# Antibody substitutions against an Enterococcus 4-oxalocrotonate tautomerase-like domain-containing protein

Target, the Enterococcus 4-oxalocrotonate tautomerase-like domain-containing protein: MPHVSVKLYPGRSKEVKQAFAEKLQDFVVQELGCEPNVVSVSFKEIDAEKWKDVIVDEIAGEETYIDADF

Starting antibody Fv (heavy chain H: and light chain L:, each numbered sequentially): VH: QVQLVQSGGEVKKPGASVKVSCKASGYTFTSFYISWVRQAPGQGLEWMGWINANSGTTNYEQKFQGRVTMTTDTSTGTAYMELRSLTSDDTAVYYCARNHRDEETGMYSFALAVWGQGTTVTVSS VL: DIQLTQSPDSLAVSLGERATINCKSSQSLLLSANGKNQLAWYQQKPGQPPKLLIYWASTRASGVPDRFSGSGSGTDFTLTISSLQAEDVAVYYCQQYRSLPYTFGGGTKVDIK

Here is the predicted structure of the unmutated complex.
Amino acid sequence: MPHVSVKLYPGRSKEVKQAFAEKLQDFVVQELGCEPNVVSVSFKEIDAEKWKDVIVDEIAGEETYIDADF
Amino acid sequence: QVQLVQSGGEVKKPGASVKVSCKASGYTFTSFYISWVRQAPGQGLEWMGWINANSGTTNYEQKFQGRVTMTTDTSTGTAYMELRSLTSDDTAVYYCARNHRDEETGMYSFALAVWGQGTTVTVSS
Amino acid sequence: DIQLTQSPDSLAVSLGERATINCKSSQSLLLSANGKNQLAWYQQKPGQPPKLLIYWASTRASGVPDRFSGSGSGTDFTLTISSLQAEDVAVYYCQQYRSLPYTFGGGTKVDIK
Repeated sequence: MPHVSVKLYPGRSKEVKQAFAEKLQDFVVQELGCEPNVVSVSFKEIDAEKWKDVIVDEIAGEETYIDADF
Repeated sequence: QVQLVQSGGEVKKPGASVKVSCKASGYTFTSFYISWVRQAPGQGLEWMGWINANSGTTNYEQKFQGRVTMTTDTSTGTAYMELRSLTSDDTAVYYCARNHRDEETGMYSFALAVWGQGTTVTVSS
Repeated sequence: DIQLTQSPDSLAVSLGERATINCKSSQSLLLSANGKNQLAWYQQKPGQPPKLLIYWASTRASGVPDRFSGSGSGTDFTLTISSLQAEDVAVYYCQQYRSLPYTFGGGTKVDIK
């Protein structure tokens, strides 16, 4: 039952986000072998000035596998 | 019983289009992908692309991009493949095939477990 | 794109003897998430669709006789028919599904010697 929660800056259309979500579902099926219908994808748009604070809070207590540069 | 039944053979002229149907039965159609594979006379197998029957999202092999459209009708459990701007190089048997679910573990893979009977498309002037 | 090279192109084997078919991939087919190689083997008889024999490089599909086995890992894979039967005369294809676009090997024709 994987869920993919994507955080990004505002500005992309619903159509762009929908297409990206569908590709993420296919990628999760390809790499994890789960059923396609149990994969969910959501988006949370975060203003740039709040980015660092929101992301630090959200991933607190999580294991990060890939760190971003500033 | 899991089964894919394809539409009948077609003869087409260069420049025409063909649309092949693939009727699925015996399983939950929206839980799987349908790939399309073709085989020219005396030649090997060529993967054309797939469609995710859950979302309708497609992935096409680059040589077919712009000429192929894969769709589904979930109400009838049917997949379709349309190939446009046909040439004699498109003469082949066209197969639909469903991806795989391992019975013991329930895990999915993109091995092609169930195949349709094939649809012969002949392109001649 | 991942290329698959099958060898030999054809072979003739006496009834009851072993047939060995090789498939070499230009890139590793191992999926680290499940530890399984994303390689399948298919049998195709004249006038018929391909039939899945082996998936994950070494797992026999349901209903496939025990004489068919798959082995190998990473880039080098083998299909073995331990005791060739008359009904095993066919063309055999490997296929990778590790990365899009998915690709097939060129096929190996197996005949009775």

All structures and effects on binding here are computed predictions, not measurements.

## H:Tyr33→Trp

The binder is modified through H:Tyr33→Trp, and its predicted affinity falls. The tyrosine, in CDR-H1, hydrogen-bonds to target Asp26 and lies against Asp26, Val29 and Pro36, bridging a helix and the loop that follows it. Tryptophan is bulkier and has no hydroxyl, so it probably cannot reproduce that fit. The mutant has no reliable predicted placement, which leaves its contacts unknown.

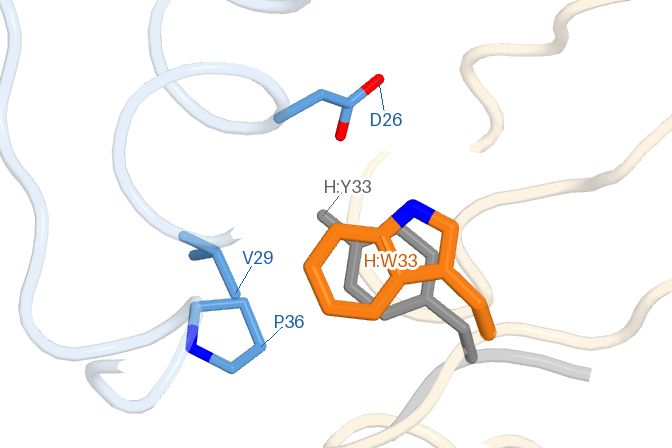
H:Tyr33→Trp beside target Asp26, Val29 and Pro36, with the old side chain gray, the new one orange and target residues blue. Throughout, dashed lines are the polar contacts of just the one model drawn; the text counts only contacts that most of the models share.

## L:Tyr97→Thr

When L:Tyr97→Thr is introduced into the starting design, predicted binding holds steady. This CDR-L3 residue hydrogen-bonds to target Gln30 through its backbone, and threonine does the same, which likely explains why the ring is dispensable. H:Asn54 also gains contact with target Pro36, but with no overall benefit the substitution is not kept.

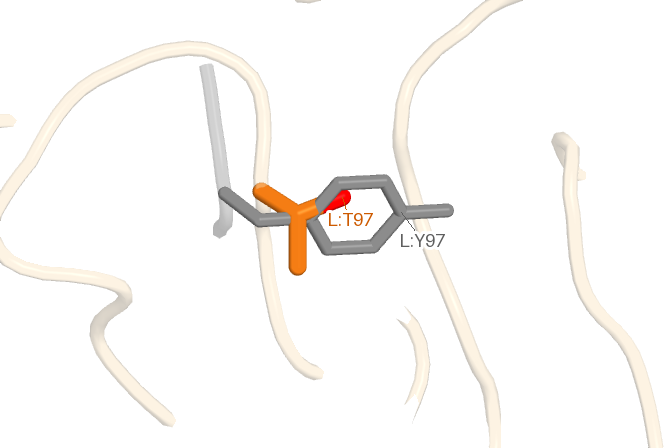
L:Tyr97→Thr, with no target residue close enough to be drawn.

## H:Tyr33→Val and H:Asn52→Val

For H:Tyr33→Val with H:Asn52→Val, the predicted affinity is severely compromised. H:Asn52, in CDR-H2, hydrogen-bonds to target Gln25 and Asp26, so both original residues help satisfy the same aspartate. Valine side chains cannot hydrogen-bond, and at H:33 much of the reach toward target Val29 and Pro36 goes too. That is a plausible cause, although the mutant's position on the target is uncertain and the two effects cannot be separated.

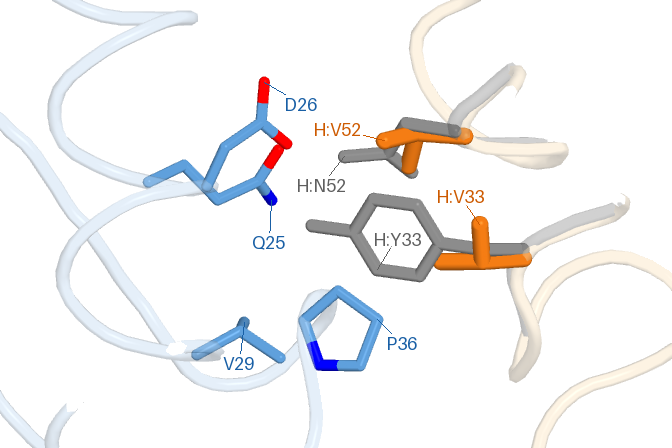
H:Tyr33→Val and H:Asn52→Val laid onto the earlier design's pose, with target Gln25, Asp26, Val29 and Pro36.

## H:Asn52→Val and H:Asn54→His

Here H:Asn52→Val and H:Asn54→His lower predicted binding. H:Asn54 normally joins H:Asn52 in hydrogen-bonding to target Gln25, and also rests against Asn37. Valine removes one amide, while histidine replaces the other with a larger ring of different geometry. No dependable binding mode emerges. I would infer that this polar patch suits small amides, without blaming either substitution alone.

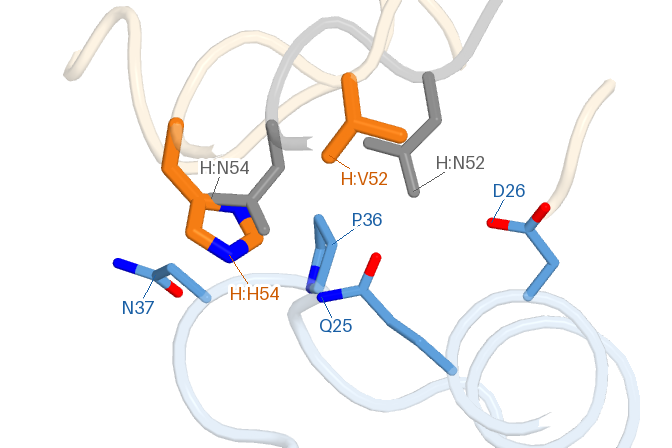
H:Asn52→Val and H:Asn54→His with target Gln25, Asp26, Pro36 and Asn37.

## H:Tyr108→Phe

With H:Tyr108→Phe as the modification, the binder's expected affinity stays about level. In CDR-H3, the tyrosine makes a backbone-to-backbone hydrogen bond with target Gly33 and lies along Cys34, Glu35 and Pro36. Phenylalanine keeps that bond and contacts Gly33, Glu35 and Pro36, so the hydroxyl seems unnecessary.

Elsewhere, H:Arg101 gains a salt bridge to target Glu35, and H:Thr57 switches its hydrogen bond from target Glu22 to Asp26. These shifts bring no net gain, and the starting design stays.

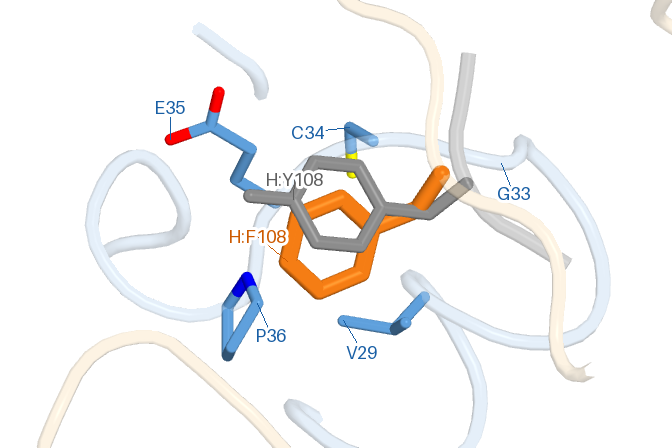
H:Tyr108→Phe with target Val29, Gly33, Cys34, Glu35 and Pro36.

## H:Ser31→Gln and H:Phe110→Tyr

When H:Ser31→Gln and H:Phe110→Tyr go in together, predicted binding declines sharply. H:Ser31 in CDR-H1 only grazes target Pro36 and Asn37, whereas H:Phe110 in CDR-H3 sits against Val29 and Gln30. An added hydroxyl could be costly in a snug, partly nonpolar site, or the longer glutamine could crowd the target loop. The modelled complex is too uncertain to tell.

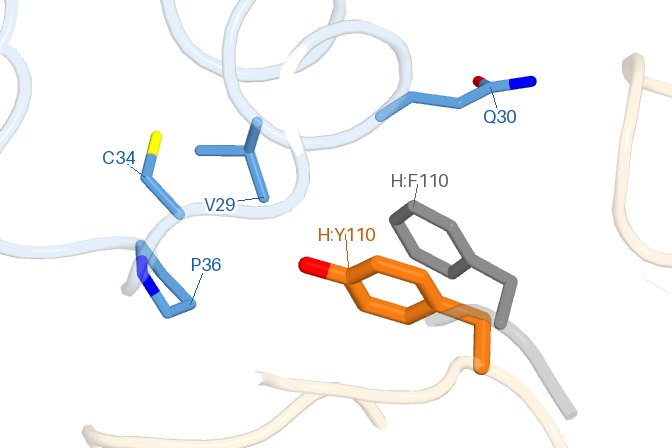
H:Phe110→Tyr with target Val29, Gln30, Cys34 and Pro36.

## H:Thr57→Ser

For H:Thr57→Ser, the predicted affinity is improved. Threonine at this CDR-H2 position hydrogen-bonds to target Glu22. Serine instead bonds to Asp26, a helical turn along, joining H:Tyr33 and H:Asn52 around that carboxylate. H:Asn54 also gains contact with target Pro36.

Losing the methyl group may let the hydroxyl settle more comfortably. The new contacts cannot be the whole explanation, since each has appeared in an earlier mutant without benefit. This becomes the best design so far.

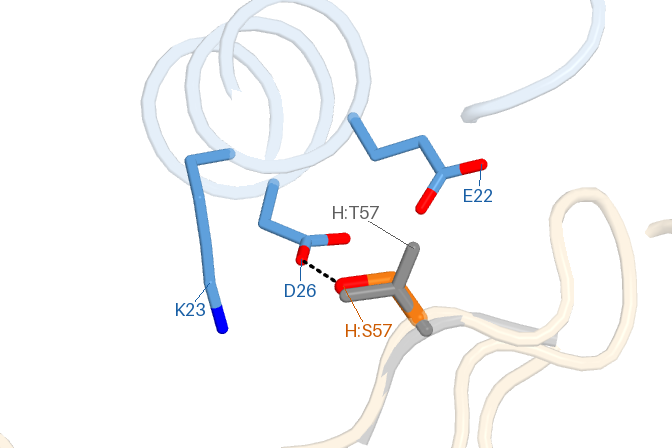
H:Thr57→Ser with target Glu22, Lys23 and Asp26.

## L:Leu30→Val

Here L:Leu30→Val keeps predicted binding steady. Neither side chain makes lasting contact with the target from this CDR-L1 position, so a smaller hydrophobic residue apparently changes little. Leucine is retained.

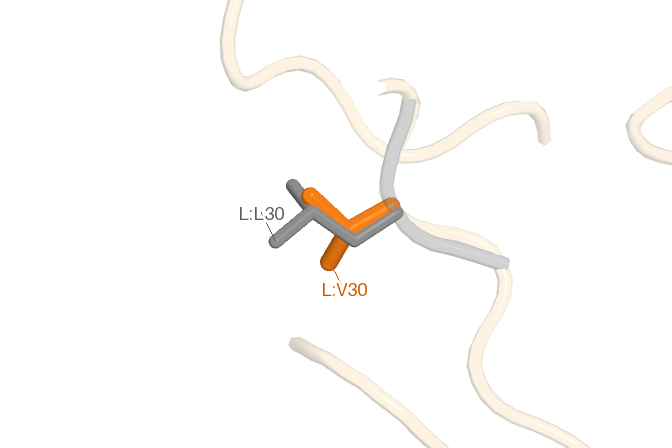
L:Leu30→Val, with no target residue near enough to be shown.

## H:Ser57→Tyr and H:Tyr108→Ile

The binder next takes H:Ser57→Tyr and H:Tyr108→Ile, and its predicted affinity drops. Tyrosine at H:57 gives up the hydrogen bond to target Asp26 and leans on Glu22 and Lys23. Isoleucine at H:108 keeps the backbone bond to target Gly33 and contacts Gly33, Cys34 and Glu35, but not Pro36.

H:Arg101 gains its salt bridge to target Glu35. However, H:Ser55 loses contact with Glu22, H:Thr58 loses a backbone hydrogen bond to Lys23, and L:Arg98 loses a salt bridge to Glu31. The losses around CDR-H2 suggest that the large ring fits poorly at H:57, though this pair does not isolate it. Neither substitution is kept.

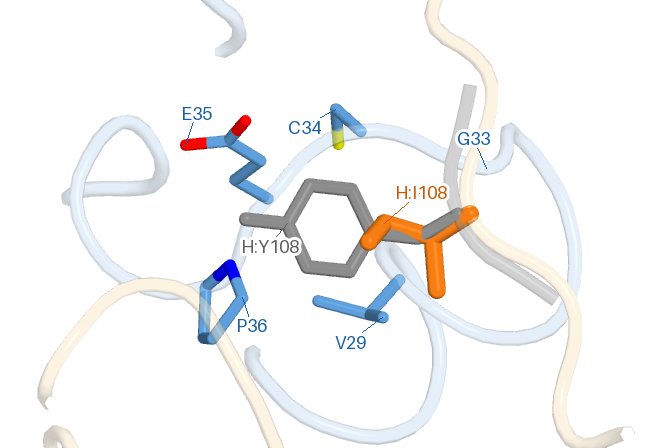
H:Tyr108→Ile with target Val29, Gly33, Cys34, Glu35 and Pro36.

## H:Tyr108→Thr and L:Leu31→Val

When H:Tyr108→Thr and L:Leu31→Val enter the best design so far, predicted binding is essentially unchanged. Threonine preserves the backbone bond to target Gly33, touches Val29 and Gly33, and adds a hydrogen bond to the Cys34 backbone. In CDR-L1, the shorter valine hardly reaches target Glu31, which leucine rested against.

The salt bridge from H:Arg101 to target Glu35 appears again, while H:Ser31 loses a hydrogen bond to Glu35 and H:Met107 loses contact with Gly33. Gains and losses may cancel, and the pair is not carried forward.

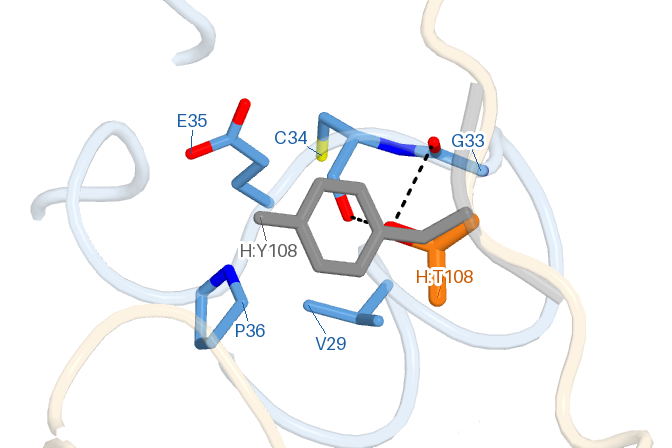
H:Tyr108→Thr with target Val29, Gly33, Cys34, Glu35 and Pro36.

## H:Thr30→Asp and L:Arg98→Gly

For H:Thr30→Asp with L:Arg98→Gly, the computed affinity is improved. In CDR-H1, both threonine and aspartate only brush target Asn37. In CDR-L3, arginine had a backbone hydrogen bond to target Gln30 and a salt bridge to Glu31, while glycine keeps just a faint contact with Gln30.

The contacts do not explain this gain. Glycine might relieve strain in the loop, but that is speculation, and neither substitution is tested alone. Both are carried forward.

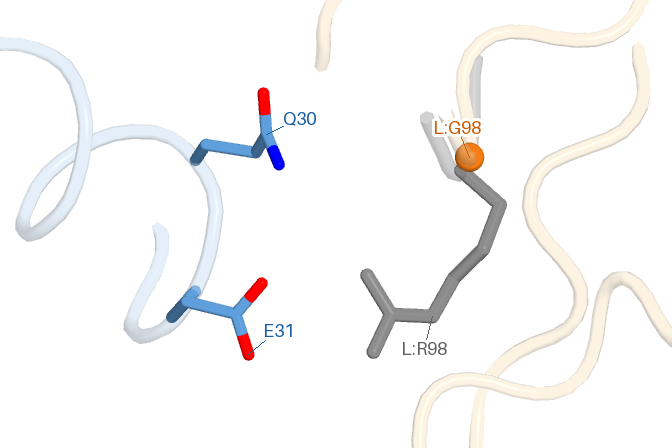
L:Arg98→Gly with target Gln30 and Glu31.

## H:Asn99→Gly and H:Tyr108→Ile

Here H:Asn99→Gly and H:Tyr108→Ile raise predicted binding. H:99, at the base of CDR-H3, has no persistent target contact before or after. Isoleucine keeps the backbone bond to target Gly33, while the nonpolar contacts shift from Gly33, Glu35 and Pro36 to Val29, Cys34 and Glu35. A branched aliphatic side chain is a reasonable match for that valine and cysteine.

Nearby, H:Arg101 forms the salt bridge to target Glu35, H:Asp30 gains a hydrogen bond to Asn37, and H:Tyr33 regains contact with Pro36. H:Ser31 gives up its hydrogen bonds to Glu35 and Asn37.

The same isoleucine was part of a mutant predicted to be weaker, so context seems to matter. Glycine may help CDR-H3 settle, but the credit belongs to the pair, which now joins the best design so far.

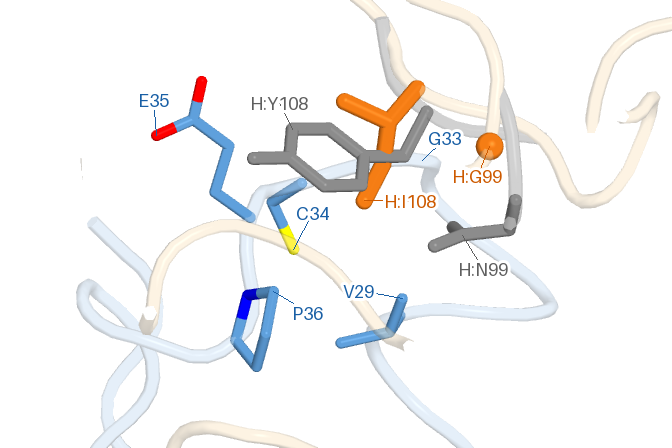
H:Tyr108→Ile and H:Asn99→Gly with target Val29, Gly33, Cys34, Glu35 and Pro36.

## H:Arg101→Tyr and L:Leu30→Val

Modified through H:Arg101→Tyr and L:Leu30→Val, the binder loses predicted affinity. Neutral tyrosine at this CDR-H3 position cannot replace the salt bridge to target Glu35 and scarcely meets that residue. H:Asp30 loses its hydrogen bond to target Asn37, while H:Ser31 recovers its bonds to Glu35 and Asn37. L:30 remains out of steady contact and its valine made little difference earlier, so the lost charge is the likelier cause. The pair is dropped.

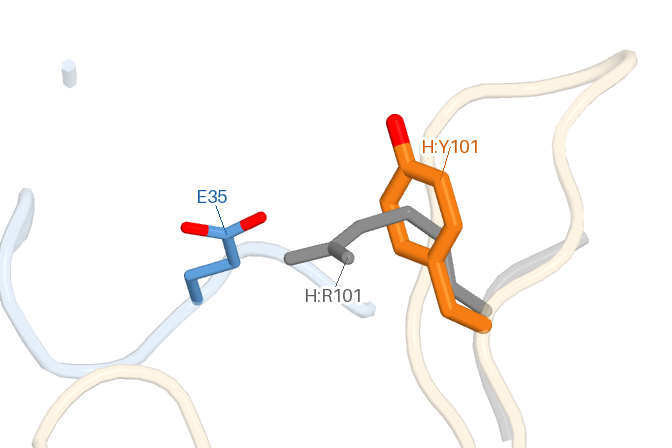
H:Arg101→Tyr with target Glu35.

## H:Phe32→His and L:Ala57→Gly

When H:Phe32→His and L:Ala57→Gly are introduced, modelled binding holds steady. Either ring at H:32 in CDR-H1 only skims target Pro36, and L:57 in CDR-L2 has no stable target contact as alanine or glycine. These peripheral changes appear tolerated, but they are not kept.

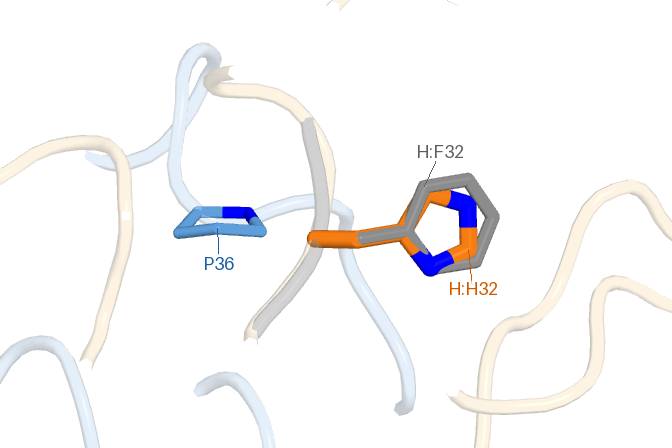
H:Phe32→His with target Pro36.

## H:Arg101→Tyr

For H:Arg101→Tyr alone, the predicted affinity is compromised. Again the salt bridge to target Glu35 gives way to a glancing contact, and a new hydrogen bond from H:Ser31 to target Asn37 does not compensate. This isolates the substitution and supports the inference that a positive charge opposite Glu35 is useful in this design. Arginine stays.

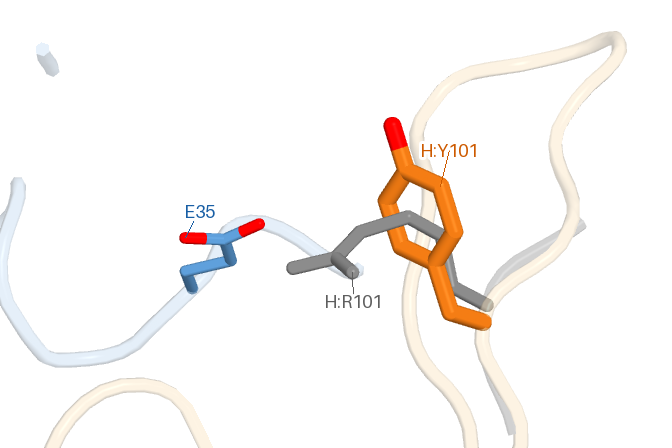
H:Arg101→Tyr on its own, beside target Glu35.

## H:Phe32→Gln and H:Tyr33→Phe

Here H:Phe32→Gln and H:Tyr33→Phe greatly lower predicted binding, and the mutant cannot be placed on the target with any certainty. Phenylalanine at H:33 retains a ring that could meet target Val29 and Pro36, but lacks the hydroxyl that bonds to Asp26. That fits the poor predictions for the other H:33 mutants. Still, H:Phe32 may support CDR-H1 despite its marginal contact with Pro36, so replacing its ring with glutamine could contribute. Neither change is kept.

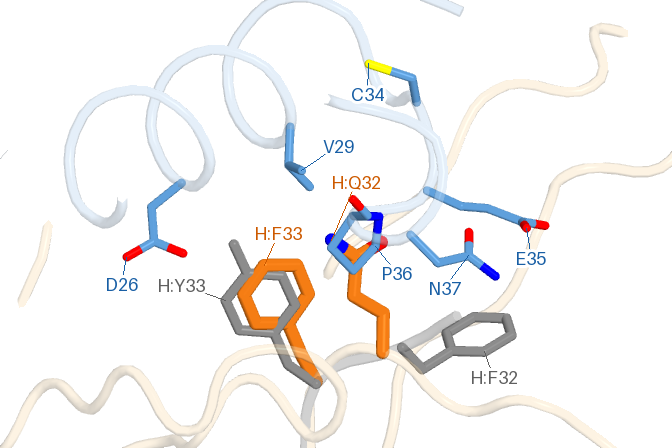
H:Tyr33→Phe and H:Phe32→Gln laid onto the earlier design's pose, with target Asp26, Val29, Cys34, Glu35, Pro36 and Asn37.

## The final design

The best design overall carries H:Thr30→Asp, H:Thr57→Ser, H:Asn99→Gly, H:Tyr108→Ile and L:Arg98→Gly. It is predicted to bind far better than the starting Fv, with moderate confidence in the modelled interface.

Final sequence: VH: QVQLVQSGGEVKKPGASVKVSCKASGYTFDSFYISWVRQAPGQGLEWMGWINANSGSTNYEQKFQGRVTMTTDTSTGTAYMELRSLTSDDTAVYYCARGHRDEETGMISFALAVWGQGTTVTVSS VL: DIQLTQSPDSLAVSLGERATINCKSSQSLLLSANGKNQLAWYQQKPGQPPKLLIYWASTRASGVPDRFSGSGSGTDFTLTISSLQAEDVAVYYCQQYGSLPYTFGGGTKVDIK

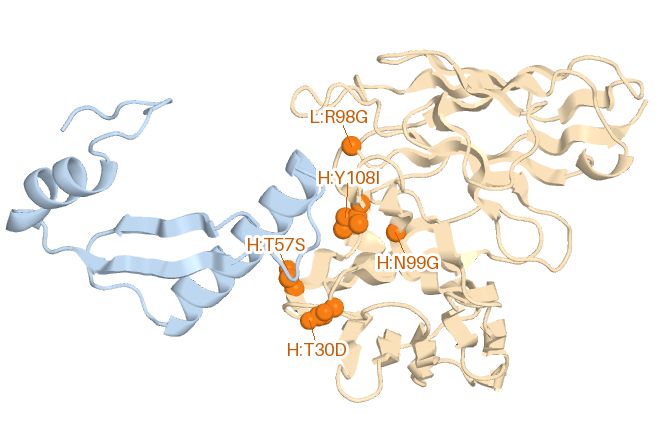
The whole final complex, with the target pale blue, the binder pale orange and side chains that differ from the start as orange spheres.

## What this target wants from a binder

On the target helix, the predictions favor hydrogen-bonding side chains around Asp26 and Gln25: tyrosine at H:33, asparagines at H:52 and H:54, and a small serine at H:57. H:Trp50 also lies against target Asp26, though it is never varied. Target Val29 and the neighboring loop take nonpolar contacts from H:Tyr33, H:Ile108 and H:Phe110.

Along that loop, the predictions favor arginine at H:101 opposite target Glu35. The backbone bond from H:108 to target Gly33 survives every side chain tried, with isoleucine part of an improvement alongside H:Gly99. H:Asp30 reaches target Asn37 at the edge.

The light chain seems more forgiving. L:Gly98 makes a backbone bond to target Gln30 in the final model, and L:Leu31 and L:Ala33 touch Glu31, where a salt bridge appears unnecessary.

The predictions argue against replacing H:Tyr33 or trading the charge at H:101 for tyrosine. On evidence from paired substitutions only, they also discourage valine at H:52, histidine at H:54, a bulky ring at H:57, and combining glutamine at H:31 with tyrosine at H:110.